The binder covered a surface of a MarR family transcriptional regulator from Pseudomonadota made up of two helical stretches, a pair of strands and the adjoining loops.

Target sequence: MSQYNHHQSLGHLTGLASRLFNRLLTTRFKGAGIDMTAEQWGVVLLLRNNGALSQSQICELLYLEKSSVSRSIDGLEKRGWTERKPSPTDSRSKLVVLTEKSLETVGTCANIASLVLQEAQQNLADADLDNSKQQLSNVVANLRKLNGQI

Starting 94-residue minibinder: MPVRLNAYWFEDDNLKKSIFRYPSLADLTDEAIDEAVEKVRQEVEAGVDVEELRKLILALREMARERGLAKGKSYVLVVKLPNGEPVQVYLKAE

On the target, R48, E100, L103 and V106 lay in the helices, E83, K85, V97 and L98 in the strands, and G51 and P88 in loops. All structures and outcomes were computed, with a model's interface score standing in for binding experiments. Each step made changes to the incumbent, the best binder so far, and was compared with it.

## Step 1

In M63R+V78A+K92R, helical M63 had no stable contact, while strand residues V78 and K92 had packed on target G51 and formed a salt bridge with target E100, respectively. The variant was inferior by the score. R63 reached target P88 and R92 kept the bridge, but A78 lost contact, and binder Q88 and Y90 each lost a hydrogen bond. These losses probably outweighed the gain.

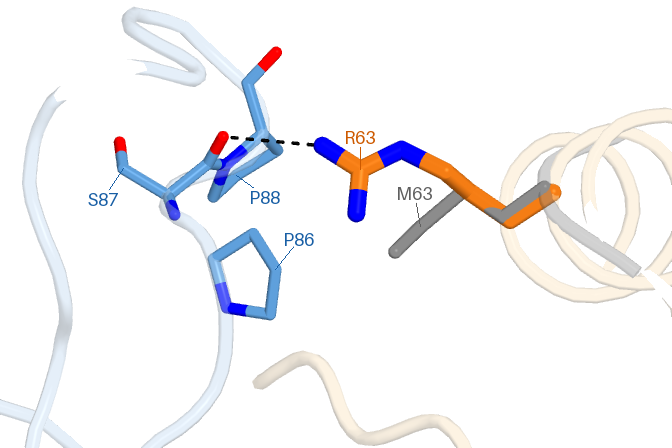
M63R near target P86, S87 and P88, with the old side chain gray, the new one orange and target residues blue. Only one of the repeated predictions is pictured each time, with dashes for its possible hydrogen bonds; a bond that most other predictions lack is treated as absent in the text.

## Step 2

M63F+L77V+P86D replaced the unengaged M63 and two strand residues: L77, against target P88, and P86, against target N49, N50 and G51. The set was computed to be strongly unfavorable. F63 met target P86 and V77 retained its contact, but D86 only grazed the target. Placing a carboxylate where a nonpolar ring had packed may have been costly.

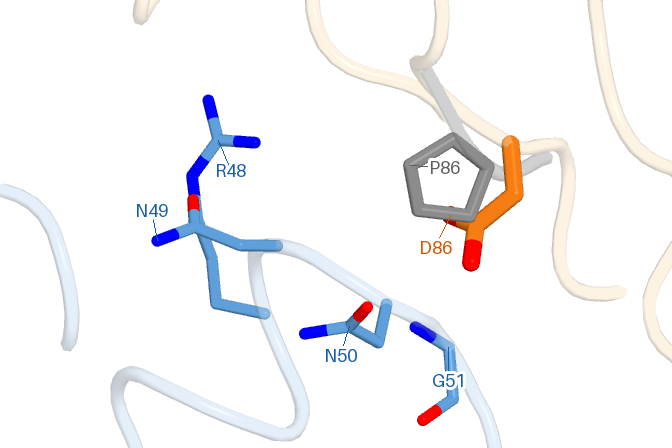
P86D beside target R48, N49, N50 and G51.

## Step 3

D13G+E62R+P86W altered two residues without lasting contacts and the proline lying against target N49 to G51. This design was superior by the score and became the incumbent. W86 hydrogen-bonded to the backbone of target R48 and packed on target R48, G51 and L103, while G13 and R62 stayed unengaged. The indole, offering both a broad face and a hydrogen-bond donor, was the likeliest contributor, though it was not tested alone.

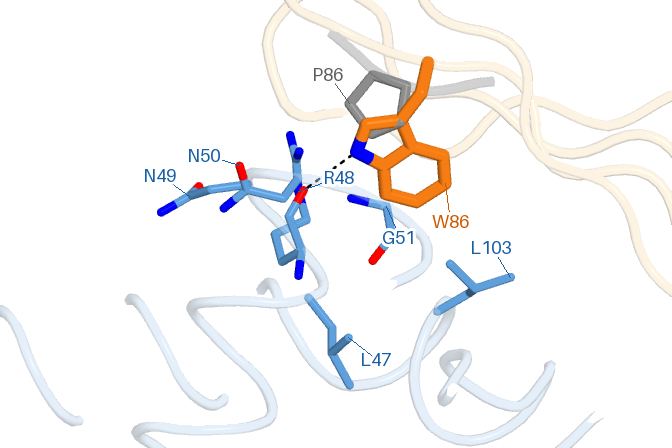
P86W among target L47 to G51 and L103.

## Step 4

Y8E+A59S+Y90F changed an alanine touching target P88 and two strand tyrosines. Y8 had hydrogen-bonded to target E100 and packed on it and L103, while Y90 had hydrogen-bonded to target E83 and the L98 backbone. The variant was far inferior by the score, and no reliable binding pose emerged. Plausibly, E8 repelled target E100 and F90 suffered from lacking a hydroxyl.

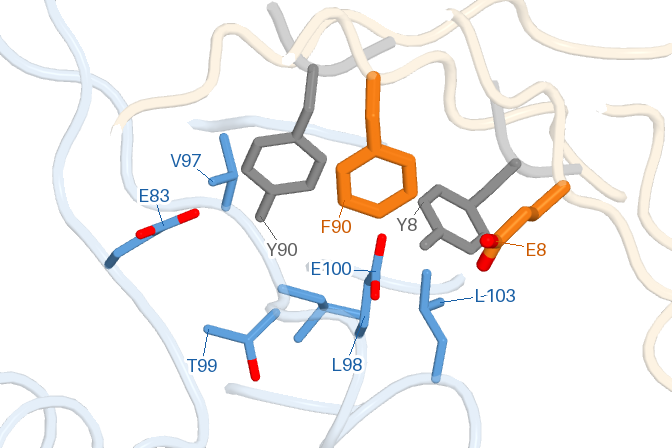
Y90F and Y8E with target E83, V97 to E100 and L103.

## Step 5

Before L15F+L56K+Y75E, strand residue L15 lay against target L103 and E104, helical L56 touched target P88, and Y75 had no regular partner. The combination was computed to be highly unfavorable. F15 kept both contacts, but neither K56 nor E75 engaged, and binder K92 lost its salt bridge. The two new charges may have disturbed the binder's seating.

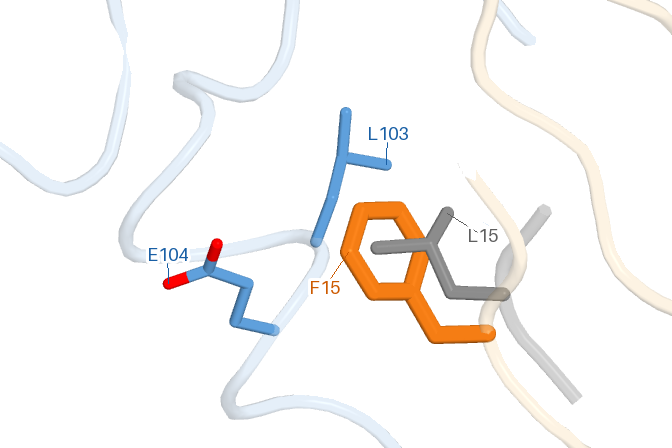
L15F against target L103 and E104.

## Step 6

M63F+Q88K replaced M63, by now packed on target P86 and P88, and strand residue Q88, hydrogen-bonded to the target L98 backbone. By the score, the pair was markedly inferior. F63 kept both contacts and K88 bonded to the target backbone at G51 and L98, but binder S74 lost its backbone hydrogen bond to target K85 and binder L56 left target P88. A shifted fit may have been responsible.

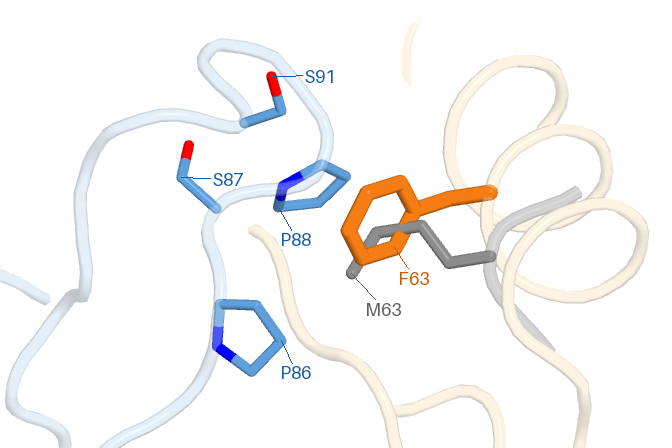
M63F beside target P86, S87, P88 and S91.

## Step 7

F10Q+L56I changed the strand phenylalanine resting on target R48, L103 and V106, and the leucine on target P88. The result was computed to be strongly unfavorable, and the model could not place the binder with confidence. Loss of aromatic cover over a largely nonpolar patch was the likelier cause, although L56I could have contributed.

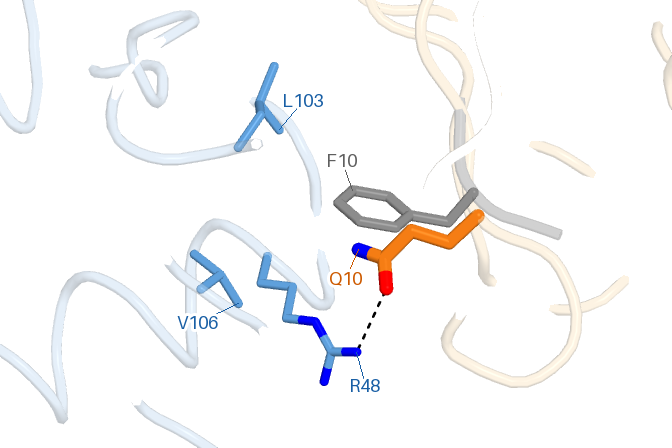
F10Q facing target R48, L103 and V106.

## Step 8

In S74Y+Y90R, strand residue S74 had hydrogen-bonded to target K85, and Y90 to target E83 and L98 while packing on target E100. The pair was computed to be favorable and was carried forward. Y74 kept the backbone bond to target K85 and added packing and a hydrogen bond to target E83. R90 retained the bond to target L98 and packed on target T99 and E100. Its positive charge probably suited these acidic surroundings.

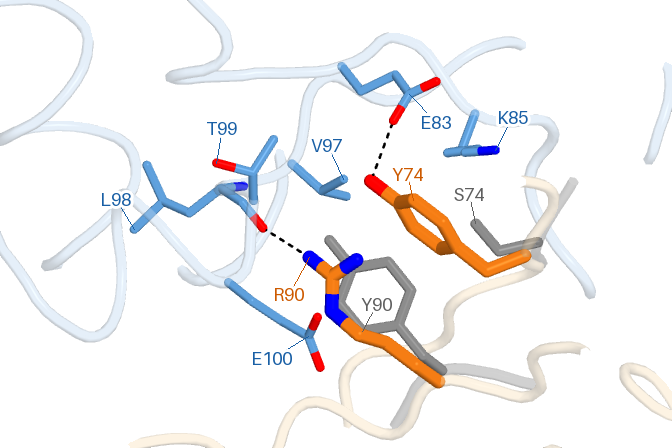
Y90R and S74Y with target E83, K85 and V97 to E100.

## Step 9

F10W+L15H+Y74W altered F10, on target R48, L103 and V106; L15, on target L103 and E104; and Y74, on target E83 and K85. The design was far inferior by the score. Both tryptophans preserved their contacts and W74 added target V97, but H15 lost target E104 and binder Q88 lost its hydrogen bond. Crowding, or histidine's polarity beside target L103, may have been the cause.

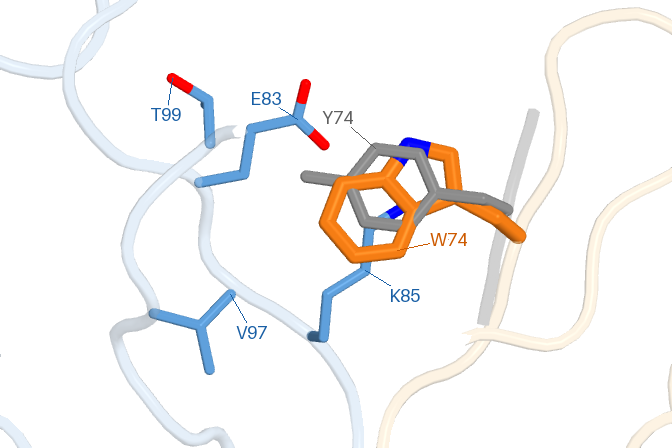
Y74W near target E83, K85, V97 and T99.

## Step 10

M63L+R67V+R90L replaced two helix residues contacting target P86 and S91, along with the arginine bonded to the target L98 backbone. These changes were computed to be unfavorable. L63 made only glancing contact, V67 disengaged, and L90 merely packed on target E100. The shorter nonpolar side chains apparently lacked the necessary reach and hydrogen-bond donors.

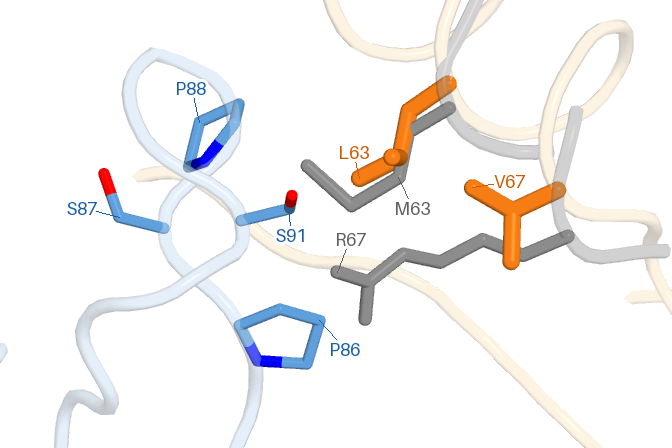
M63L and R67V opposite target P86, S87, P88 and S91.

## Step 11

Y74S+N83D removed the ring lying on target E83 and K85 and changed a loop residue with no persistent contact. The outcome was computed to be about neutral, so the incumbent stayed. S74 hydrogen-bonded to target K85, and D83 remained unengaged. The ring thus seemed dispensable, pointing to Y90R as the main source of the gain in step 8.

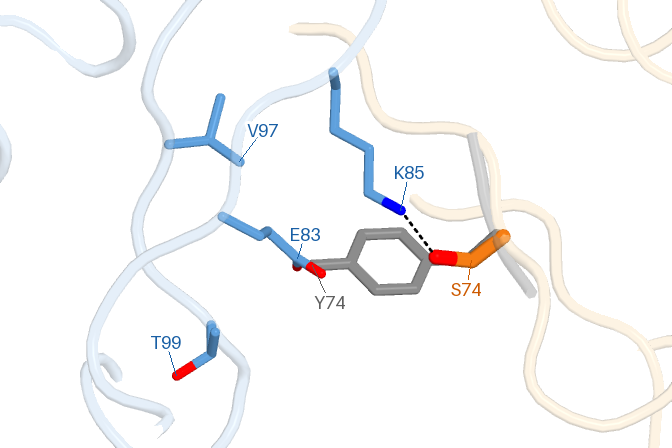
Y74S with target E83, K85, V97 and T99.

## Step 12

E35A+Y74S+L77G again removed the ring on target E83 and K85, along with an unengaged helix glutamate and a strand leucine that brushed target P88. The variant was superior by the score and became the incumbent. S74 bonded to target K85, A35 made no stable contact, G77 stayed marginal, and binder L56 regained target P88. Removing the L77 side chain may have let the binder's helix settle, but an effect of E35A could not be excluded.

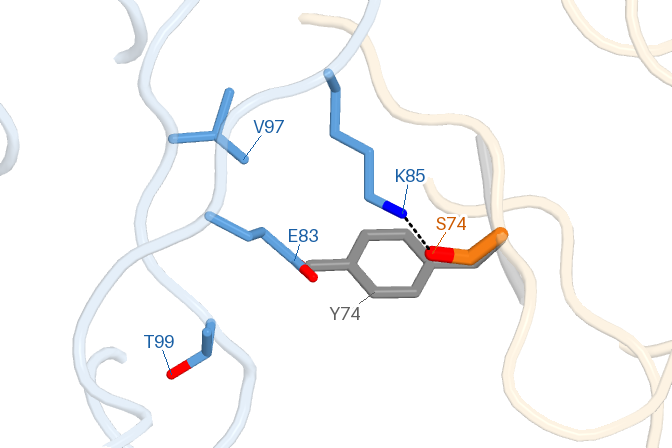
Y74S beside target E83, K85, V97 and T99.

## Step 13

Ahead of Y8W+L56K+K80L, Y8 engaged target E100 and L103, L56 touched target P88, and strand residue K80 bonded to the target N50 backbone. The variant was roughly equivalent by the score and was not retained. The hydrogen bonds at binder positions 8 and 80 disappeared, but W8 extended its packing to target E104, perhaps compensating. K56 packed on target P88, so lysine was tolerated there, at least in this background.

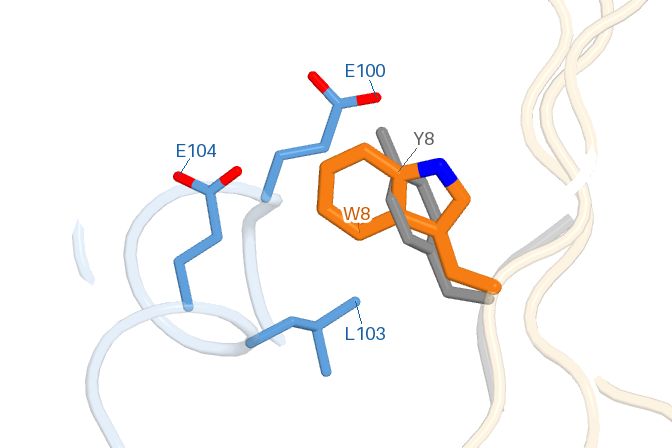
Y8W against target E100, L103 and E104.

## Step 14

L60M+E85Q changed a helix residue on target P88 and a strand residue salt-bridged to target R48. The pair was computed to make little difference, and the incumbent stood. M60 preserved the packing, whereas Q85 scarcely reached the arginine, suggesting that this bridge contributed little.

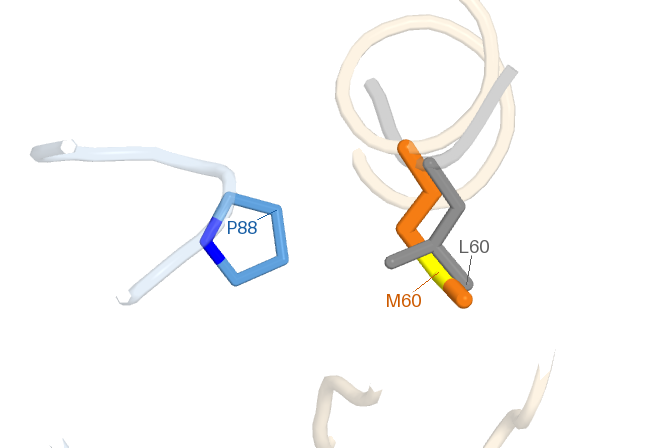
L60M next to target P88.

## Step 15

In K17R+L56G+V76G, K17 had just grazed target E104, L56 had packed on target P88, and strand residue V76 on target K85 and V97. The set was computed to be very unfavorable. R17 formed a salt bridge with target E104, but both glycines gave up their packing and binder L60 left target P88. Lost nonpolar surface and added backbone flexibility probably outweighed the bridge.

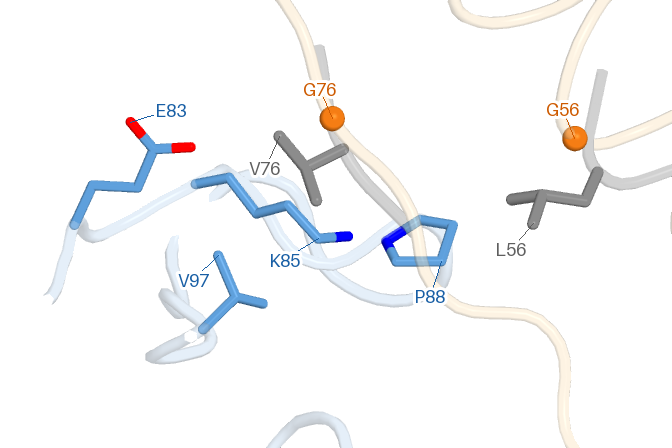
V76G and L56G with target E83, K85, P88 and V97.

## Final design

The best design came from step 12 and differed from the start by D13G+E35A+E62R+L77G+P86W+Y90R. It was far superior to the start by the score, and its interface was predicted with confidence.

Final sequence: MPVRLNAYWFEDGNLKKSIFRYPSLADLTDEAIDAAVEKVRQEVEAGVDVEELRKLILALRRMARERGLAKGKSYVGVVKLPNGEWVQVRLKAE

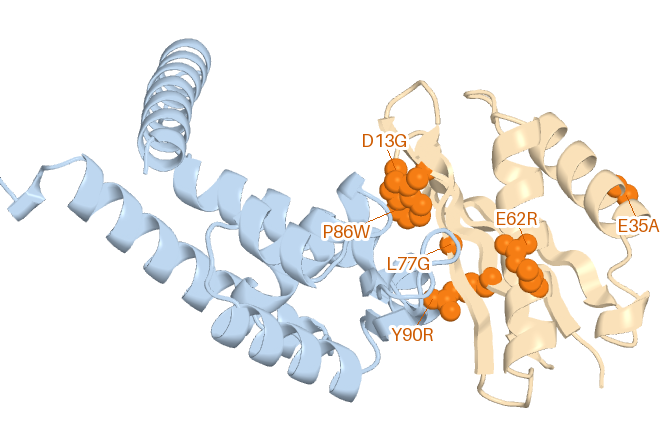
The final complex, with the target pale blue, the binder pale orange and side chains differing from the start as orange spheres.

The predictions favored aromatic or nonpolar cover around target L103, supplied by binder Y8, F10, L15 and W86, with W86 also bonding to the target R48 backbone. The acidic region favored donors and positive charge: binder R90 bridged to target E83, K92 bridged to target E100, and Q88 and R90 bonded to the target L98 backbone. Binder L56, L60 and M63 covered target P88, V76 packed on target K85 and V97, and serine sufficed at binder position 74.

Although changes were never tested singly, the predictions argued against acids at binder positions 8 and 86, polar residues at 10 and 15, purely nonpolar residues at 90, replacement of M63, and trimming positions 56, 76 or 78 to glycine or alanine.